The target is a phospholipase/carboxylesterase from Chloropicon, possibly a single domain of the full protein.

Target sequence: MVRSLHEKGVRTAFPSARPIRYTLAGCVESVWFDRLGMEPSSPEQTETVERSVEQIEGLLDELVASGIKASKIAVGGFSMGGGLALQLGLRTKHDLAGVFSMSSYLCDEAKVFEKLEGSSSKGDQRPRFWMAHGADDDFVLPSWGQSTSRKLEELGLDVSWRSYPGLGHSLRSEDELVDLHSFLCTQLQLT

Starting binder, a 64-residue minibinder: MKKVKVKVRRDEDGNPVPVDMGSDGGNKPYIFFLSDSSSKKKLSDPEIVEIDEDELLDYLDKNF

Folding the sequences together gives this model.
């Protein structure tokens, strides 16, 4: 997939998370945000989320200042990185081409949902969200991702969601990667 | 064979993880991939390496 996109002129960045205290591990780890529990009902550690969003927003600011149009940038990720991508897509000032998220979810009481309530007209200006999940994922349950996708749809966002049979908590699905490639080609207006 | 200079960090097995594939500027499309780094706890400090572009793209296709 990356080779095919690169041949179409697409460039890829793989930002690294900074080390922070990660409560579930009881130590410092390079993670995007802290968690008190894995379940969506666990309280969001909002300050750690916002700090990582600021990190990526800063990288977007630099890229745009260098002459790249925000409408030519897509952001996404897998697992915790997919969760950060959703947060970024809902918070960024930039008009991104699209957001993708694989095997991820947001906490039920994520702060970003409060920011979106009463902003239905703004939903039309946000990018399309593409959400995918392994149907056999027993670490990040597919019902968690589906619940997130439904909440985003109820808030007026353009969201698609699909589960992939036989896929666990992994990117090892040809069908998922083919669909992601198609989404990216469409949103980045590639030929 | 085309060599490119890429800024990378290395994982615990010595595999290169690129920070950025580079940019020509202007109207080029870009993807930010936010990986799950919780299972890759010890990335090295960044370094600039010269690597075969085909080998880098093969690595990225296997890990993306």
């Amino acid at each position: 997939m990356v080779r095919s996109l690169h041949e179409k002129g697409v460039r890829t960045a793989f930002p690294s998370a900074r080390p922070i205290r990660y409560t579930l591990a009881g130590c410092v780890e390079s993670v995007w945000f802290d968690r008190l529990g894995m379940e969506p009902s666990s309280p969001e550690q909002t300050e750690t989320v916002e700090r990582s969003v600021e990190q990526i927003e800063g990288l977007l600011d630099e890229l745009v200042a260098s002459g790249i149009k925000a409408s030519k940038i897509a952001v996404g990720g897998f697992s915790m990185g997919g969760g950060l991508a959703l947060q970024l897509g809902l918070r960024t000032k930039h008009d991104l081409a699209g957001v993708f998220s694989m095997s991820s979810y947001l906490c039920d009481e994520a702060k970003v949902f409060e920011k979106l309530e009463g902003s239905s007209s703004k939903g039309d200006q946000r990018p399309r969200f593409w959400m995918a999940h392994g149907a056999d994922d027993d670490f990040v349950l597919p019902s968690w991702g589906q619940s997130t996708s439904r909440k985003l749809e109820e808030l007026g966002l353009d969201v698609s969601w699909r589960s992939y049979p036989g896929l666990g908590h992994s990117l090892r699905s040809e069908d998922e990667l083919v669909d992601l490639h198609s989404f990216l080609c469409t949103q980045l207006q590639l030929t | 064979m085309k060599k490119v200079k890429v800024k990378v960090r290395r994982d615990e097995d010595g595999n290169p993880v690129p920070v950025d594939m580079g940019s020509d500027g202007g109207n080029k499309p870009y993807i930010f991939f936010l990986s799950d780094s919780s299972s890759k706890k010890k990335l090295s400090d960044p370094e600039i390496v010269e690597i075969d572009e085909d080998e880098l793209l093969d690595y990225l296709d296997k890990n993306f």

The complexes described here are modeled and the binding outcomes are predicted from them; none of it is measured.

The first design carries V19D, K41V and D61S, and is predicted to bind the target less avidly than the baseline, here the starting binder. Binder V19, on strand 2, pairs backbone to backbone with target F14. K41, in a loop, only grazes target S30. D61, on the helix, hydrogen-bonds through its side chain to the backbone of target M1, V2 and R3 and rests on V2. The model does not place the variant with confidence, so its new contacts are unknown. Serine is shorter than aspartate and uncharged, so D61S may weaken the hold on that target segment, but the three mutations are not separated. The baseline is unchanged.

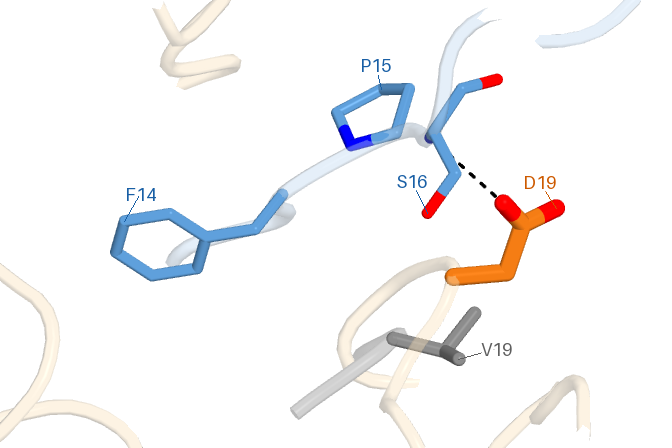
Close-up of V19D, with the old side chain in gray, the new one in orange and target residues F14, P15 and S16 in blue. In every panel, a dashed line is a polar contact in that particular model; the discussion ignores those that don't recur across predictions.

The F33L variant is scored next, and its predicted verdict is inconsequential. Binder F33, on strand 3, pairs with the backbone of target A13 and packs against target F14, G77, F100 and M102. Leucine keeps the pairing and the contacts with F14 and F100, adds T12, and gives up G77 and M102. Elsewhere, binder I31 reaches target L5 and the K41 backbone bonds to S30, while M21 loses T12 and the S37 side chain loses its bond to the S30 backbone. Leucine is still nonpolar, which probably explains why so little changes. The baseline keeps F33.

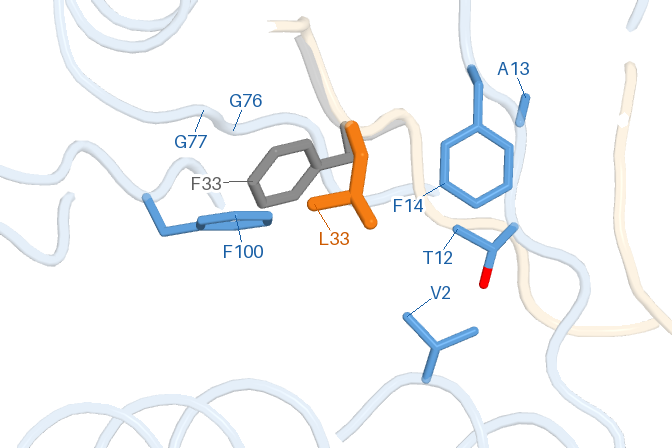
Close-up of F33L, with target residues T12, A13, F14, G77 and F100 among those drawn.

The effect of L34M plus D61H on binding, judged against the baseline, is predicted to be a reduction. Binder L34, on strand 3, fills a nonpolar pocket formed by target P15, W32, I56, V75, G81, L84 and A85, and its backbone pairs with G76 and F78. D61 holds the backbone of target M1, V2 and R3 as before. The variant's pose is uncertain. Histidine lacks aspartate's full negative charge, which may cost something beside target R3, but the pair cannot be split here. Neither mutation is kept.

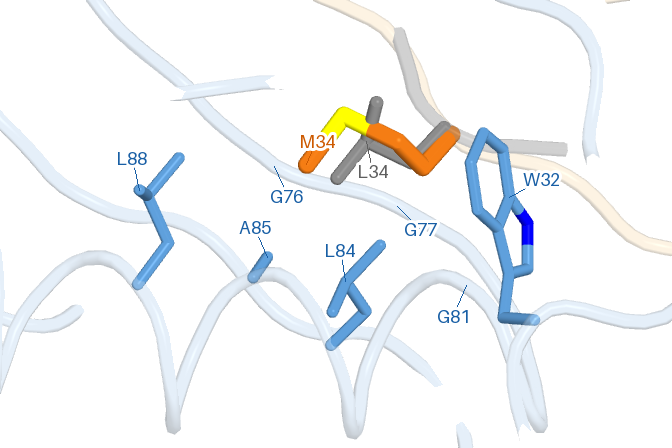
Close-up of L34M, with target residues W32, G76, G81, L84 and A85 among those drawn.

The V19Q, P29N, K41L mutant is predicted to bind the target more avidly than the baseline. Binder Q19 keeps the backbone pairing with target F14, and its side chain now hydrogen-bonds to S16, both to the side chain and to the backbone. N29, on strand 3, still pairs with target R11 and packs on V10 and L188; it adds pairing with G9 and drops L190. The L41 backbone bonds to target S30. Some packing disappears: binder P18 from F14, N27 from K69 and F32 from I56. Glutamine's polar side chain plausibly suits S16 better than valine's, though the gain belongs to the three mutations together. All three enter the baseline.

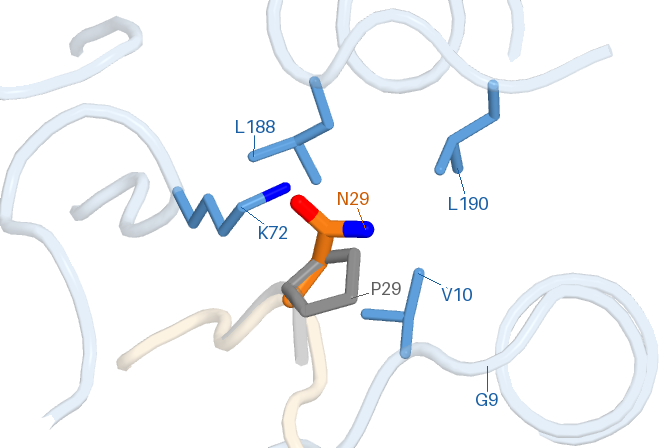
Close-up of P29N, with target residues G9, V10, K72, L188 and L190.

The P18N, L57K variant is scored against this new baseline; the predicted verdict is strongly detrimental. Binder P18, on strand 2, touches target F14 only lightly, whereas L57, on the helix, packs against target R3 and H6. No trustworthy placement emerges for the variant. Lysine brings a positive charge toward R3, which is also positive, so repulsion is a reasonable suspicion, although P18N could contribute. The baseline stands.

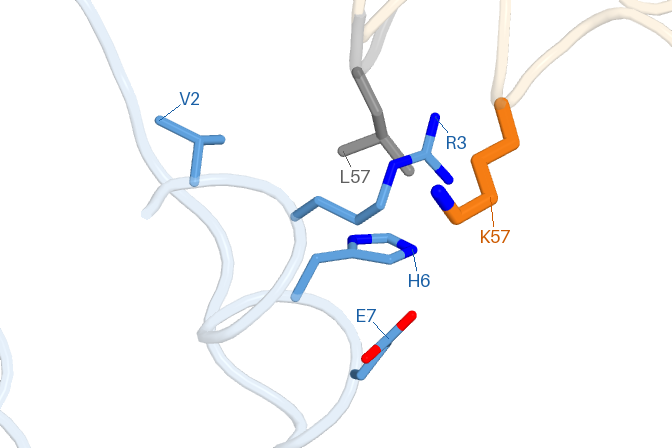
Close-up of L57K, laid onto the earlier design's pose, with target residues V2, R3, H6 and E7.

The effect of L57F on binding, judged against the baseline, is predicted to be a reduction. This mutation stands alone, replacing the leucine that packs on target R3 and H6 with a larger aromatic residue. The model is unsure where the variant sits, so it offers no contact-level explanation. Binder L57 stays.

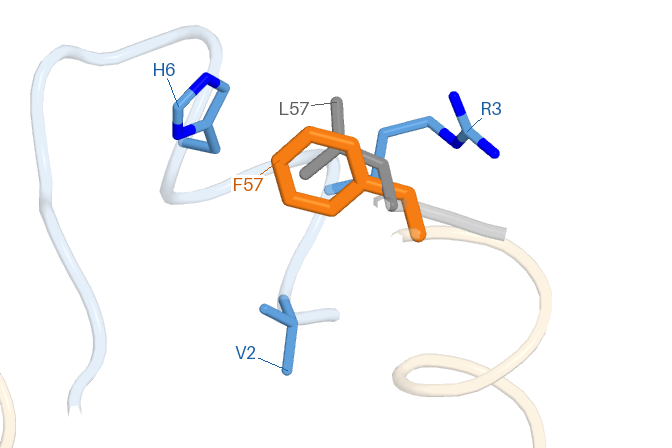
Close-up of L57F, with target residues V2, R3 and H6.

The Y30F, L34V, D61A mutant is predicted to bind the target far less avidly than the baseline. Binder Y30, on strand 3, packs on target R11, L63, I68 and I73 and pairs with the backbone of K72 and A74. L34 occupies its nonpolar pocket around W32, I56, L84 and A85, and D61 bonds to the backbone of M1, V2 and R3. The variant's own contacts cannot be read reliably. Alanine's side chain cannot form hydrogen bonds, so D61A may be part of the loss, but nothing isolates it from the other two. All three original residues remain.

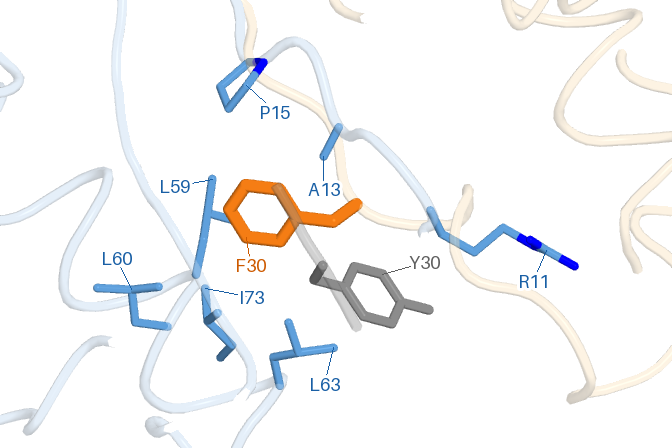
Close-up of Y30F, laid onto the earlier design's pose, with target residues R11, L59, L60, L63 and I73 among those drawn.

The D36W variant is scored alone, and the predicted verdict is inconsequential. Binder D36 lies in the loop after strand 3 and packs on target S79. Tryptophan leaves S79 and leans instead on target Y22, V31 and M80, while binder F33 makes added contact with G77. The large aromatic surface finds new neighbors, but they seem only to offset what is given up. The baseline keeps D36.

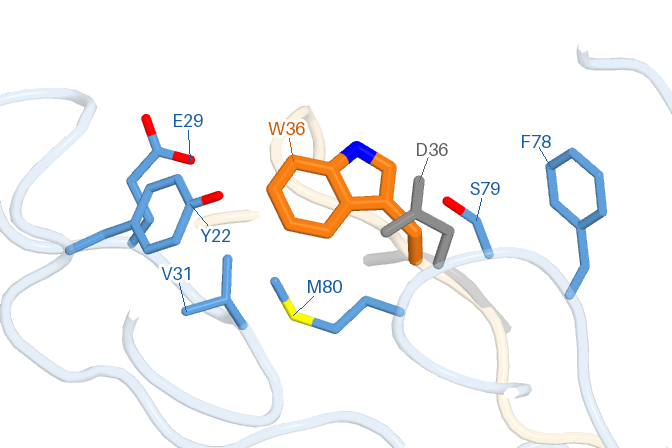
Close-up of D36W, with target residues Y22, V31, S79 and M80 among those drawn.

The effect of R9P, P18A and D20E on binding, judged against the baseline, is predicted to be a large reduction. Binder R9, on strand 1, brushes target S16; P18 brushes F14; and D20, on strand 2, packs on A13. The variant has no dependable pose. Glutamate preserves the charge at 20 but is longer, so a poor fit near A13 is possible; the drop cannot be assigned to any one mutation. None is carried forward.

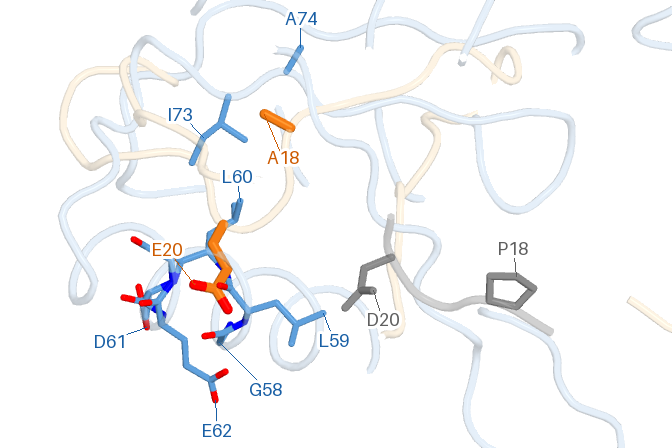
Close-up of P18A and D20E, laid onto the earlier design's pose, with target residues L59, L60, E62, L63 and A74 among those drawn.

The F32I, D54E, L57F mutant is predicted to bind the target more avidly than the baseline. Binder I32, on strand 3, keeps its pairing with target A74 and G76 and its packing on L59, L60, L63 and V75; it gains P15 and I56 and loses A13. On the helix, E54 retains the salt bridge to target R3 but not the backbone hydrogen bond, and F57 packs on V2 as well as R3 and H6. Around them, M21 gains F14, N29 regains L190 and the K40 backbone bonds to S30, while L34 loses V75, L60 loses V2 and D61 loses its bond to M1. The nonpolar isoleucine fits its greasy surroundings, which may help. L57F alone was predicted to be harmful, so any benefit from it appears to depend on its context. The baseline now includes all three.

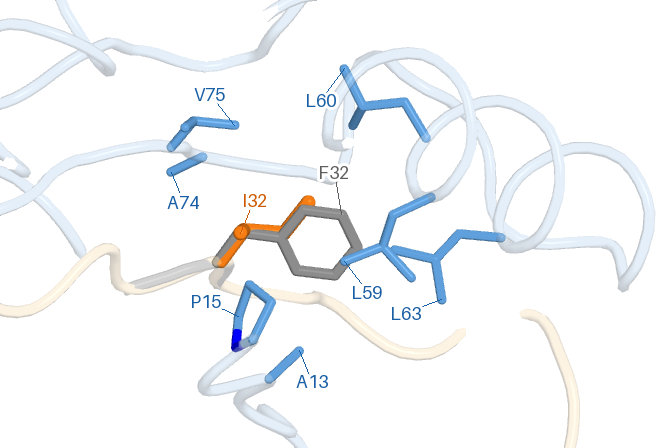
Close-up of F32I, with target residues A13, P15, L59, L60, L63, A74 and V75.

The F33I variant is scored by itself; the predicted verdict is beneficial. Binder F33 touches target F14, G77, F100 and M102. Isoleucine gives up all of these, packs on T12 instead, and keeps the backbone pairing with A13. Nearby, binder N27 gains R11, Y30 gains T12 and L34 regains V75, while N29 loses L190 and D36 loses S79. The listed contacts do not clearly account for the improvement; at most, they suggest that a smaller nonpolar side chain is enough here. I33 joins the baseline.

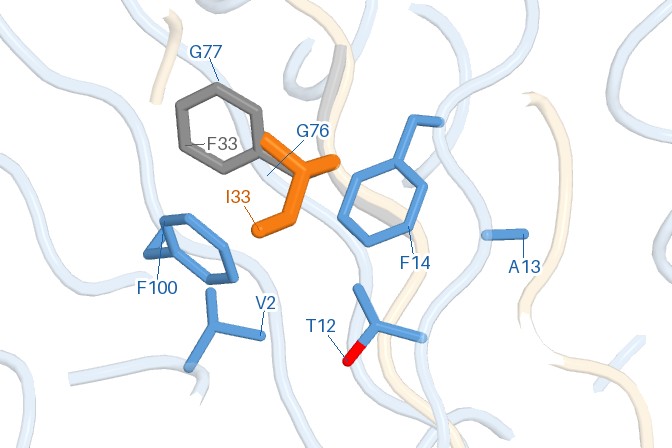
Close-up of F33I, with target residues T12, A13, F14, G77 and F100 among those drawn.

The effect of N29W, E53N and F64G on binding, judged against the baseline, is predicted to be a large reduction. Binder N29 packs on target V10, K72 and L188 and pairs with R11. E53, on the helix, only skims H6, and F64, at the end of the chain, packs on F14. The model settles on no clear placement for the variant. Glycine has no side chain with which to cover F14, a likely weakness, though the other changes may matter as much. The baseline is unchanged.

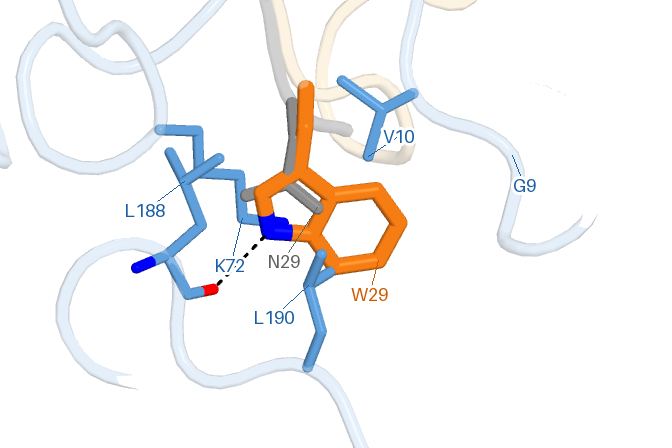
Close-up of N29W, with target residues G9, V10, K72, L188 and L190.

The Q19N, I31L mutant is predicted to bind the target far less avidly than the baseline. Binder N19 keeps the backbone pairing with target F14 and a side-chain bond to S16, but its other side-chain bond moves from the S16 backbone to that of F14. L31, on strand 3, still pairs with R11 and A13 and touches F100 and L184; it gains T12 and A74 but loses V10 and L188. Asparagine's shorter reach may weaken the hold on S16. Even so, these modest shifts do not fully explain so large a drop. Q19 and I31 stay.

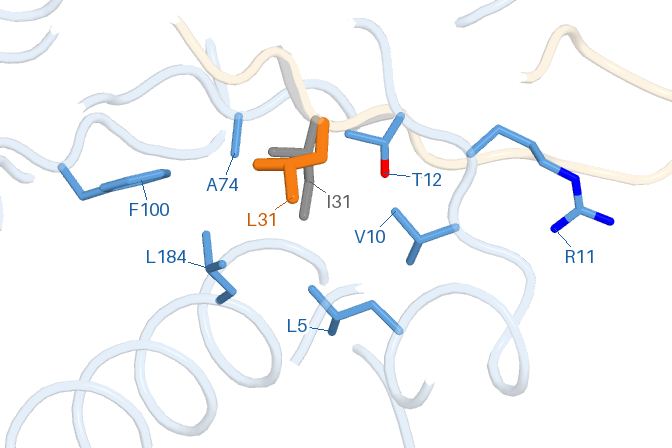
Close-up of I31L, with target residues V10, T12, A74, F100 and L184 among those drawn.

The V17N, F64I variant is scored next, and the predicted verdict is strongly detrimental. Binder V17, on strand 2, lightly touches target S16, while F64 packs on F14. The variant's position is not resolved with confidence. Isoleucine is nonpolar but lacks the aromatic ring that phenylalanine offers to F14, which may matter; V17N is an equally open possibility. Both original residues remain.

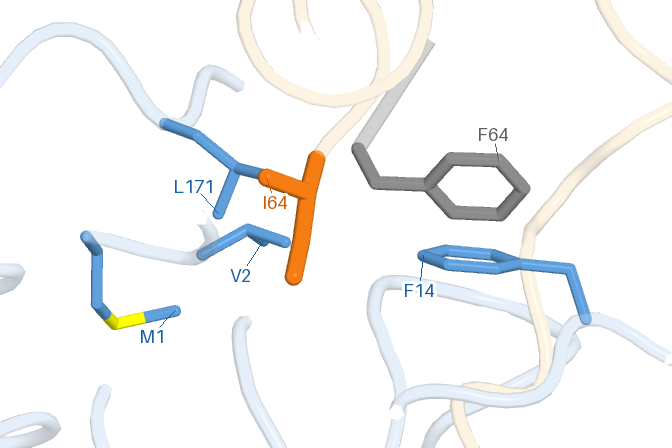
Close-up of F64I, with target residues M1, V2, F14 and L171.

The effect of R9K, D36N and F57W on binding, judged against the baseline, is predicted to be a reduction. Binder K9 loses the slight touch on target S16. N36 still brushes F78, S79, M80 and G81 but no longer W32. W57 packs on the same V2, R3 and H6 as phenylalanine does, and I32 loses I56. With so little changed, the contacts do not explain the result. The baseline keeps R9, D36 and F57.

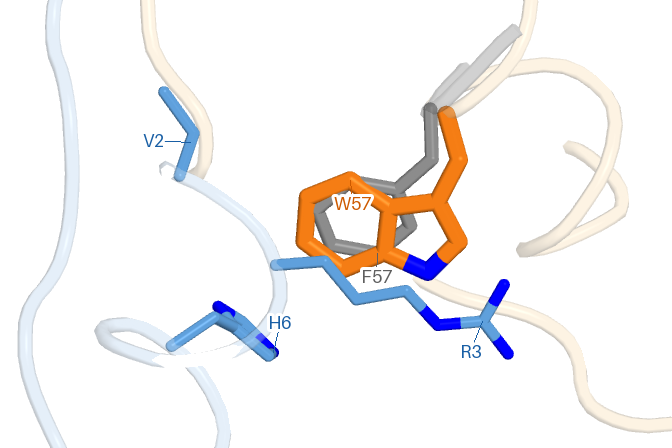
Close-up of F57W, with target residues V2, R3 and H6.

The D20M, G22V mutant is predicted to bind the target more avidly than the baseline. Binder M20, on strand 2, keeps the contact with target A13 and adds L59. V22, in the following loop, loses a faint touch on R11. Elsewhere, K7 forms a salt bridge with target E62, P18 packs on F14 and E53 hydrogen-bonds to H6, while M21 loses F14, Y30 loses A13 and I31 loses F100. Nonpolar methionine plausibly suits A13 and L59 better than charged aspartate, but G22V is not tested apart from it. Both mutations enter the baseline.

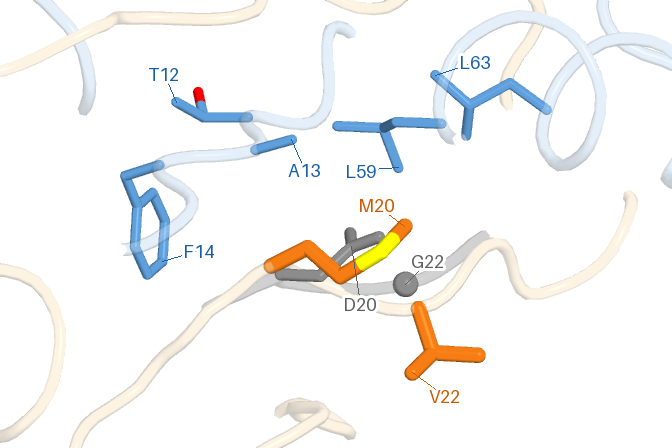
Close-up of D20M and G22V, with target residues T12, A13, F14, L59 and L63.

The L34M, L60G variant is scored, and the predicted verdict is inconsequential. Binder M34 keeps target P15, W32, I56, G81, L84 and A85 and the pairing with G76, and adds pairing with F78. G60, on the helix, merely skims V2 and F14, where leucine packed on F14; binder Y59 now covers F14 instead. I32 gains I56 and Y30 loses T12. Methionine is nonpolar and close to leucine in size, which may be why the pocket accepts it. The baseline keeps both leucines.

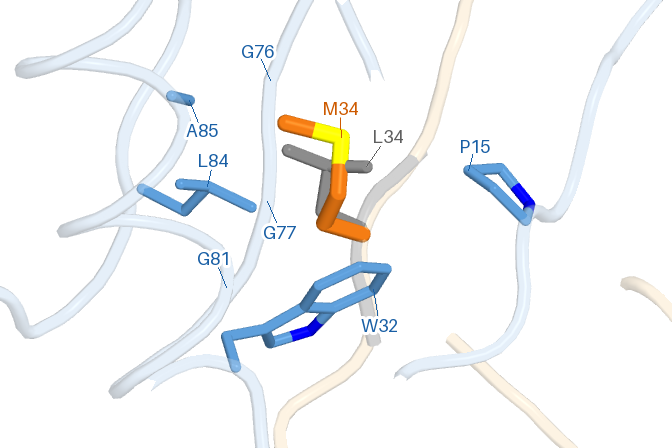
Close-up of L34M, with target residues P15, W32, G76, G81, L84 and A85 among those drawn.

The effect of Q19V and M20V on binding, judged against the baseline, is predicted to be a large reduction. Binder V19 keeps the backbone pairing with target F14 but loses every bond to S16; V20 keeps A13 and loses L59. The K7 salt bridge to E62 also disappears, and F64 moves from F14 to L171. In return, D24 forms a salt bridge with R11 and L34 regains V75. Valine's side chain cannot hydrogen-bond to S16, a probable part of the loss, though M20V may share it. Q19 and M20 remain.

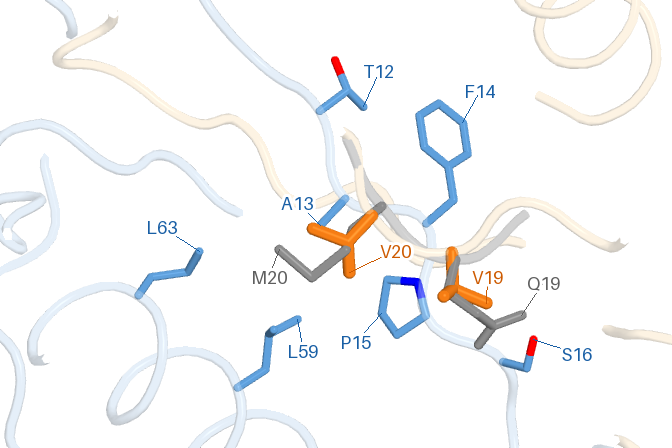
Close-up of Q19V and M20V, with target residues A13, F14, S16, L59 and L63 among those drawn.

The best design is therefore the one that gained D20M and G22V, on top of V19Q, P29N, K41L, F32I, D54E, L57F and F33I. It is predicted to bind far better than the starting binder.

Final binder sequence: MKKVKVKVRRDEDGNPVPQMMVSDGGNKNYIIILSDSSSKLKLSDPEIVEIDEEELFDYLDKNF

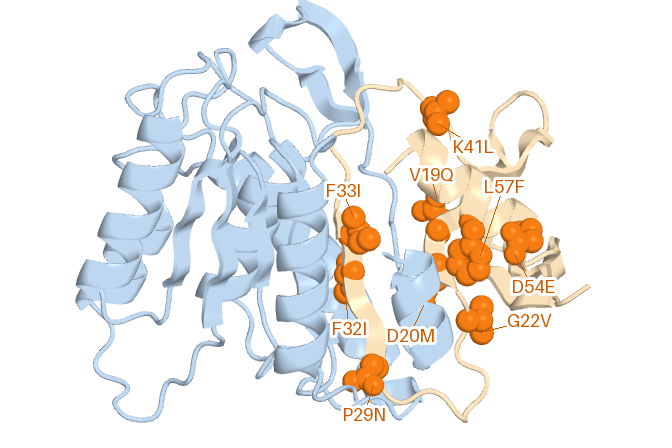
The whole final complex, with the target in pale blue, the binder in pale orange and the side chains that differ from the start as orange spheres.

For this target, the predictions favor a binder whose strand 3 pairs with the target's backbone at R11, A13, K72, A74 and G76, and whose side chains there are mostly nonpolar. Position 34 wants a leucine-sized nonpolar residue for the pocket around W32, I56, L84 and A85; methionine appears tolerable, while valine appears only in a heavily losing combination. Position 33 has the clearest evidence, since each change there was tested alone: isoleucine is favored over phenylalanine, and leucine is neutral. Isoleucine at 32 belongs to a winning combination, and replacing I31 with leucine to a losing one.

On strand 2, glutamine at 19 is favored for its hydrogen bonds to S16; asparagine and valine both coincide with large losses, each alongside another mutation. Methionine at 20 suits A13 and L59, with valine and glutamate appearing only in losing sets.

On the helix, an acidic residue at 54 answers the positive charge of R3. Phenylalanine at 57 is favored only in the later context, and lysine there is best avoided. Aspartate at 61 looks worth keeping, since serine, histidine and alanine all accompany losses, though never alone. At the chain's end, an aromatic residue at 64 is the safer choice for covering F14, with the same caution. The loop at 36 seems to offer little: tryptophan there, tested alone, changes nothing.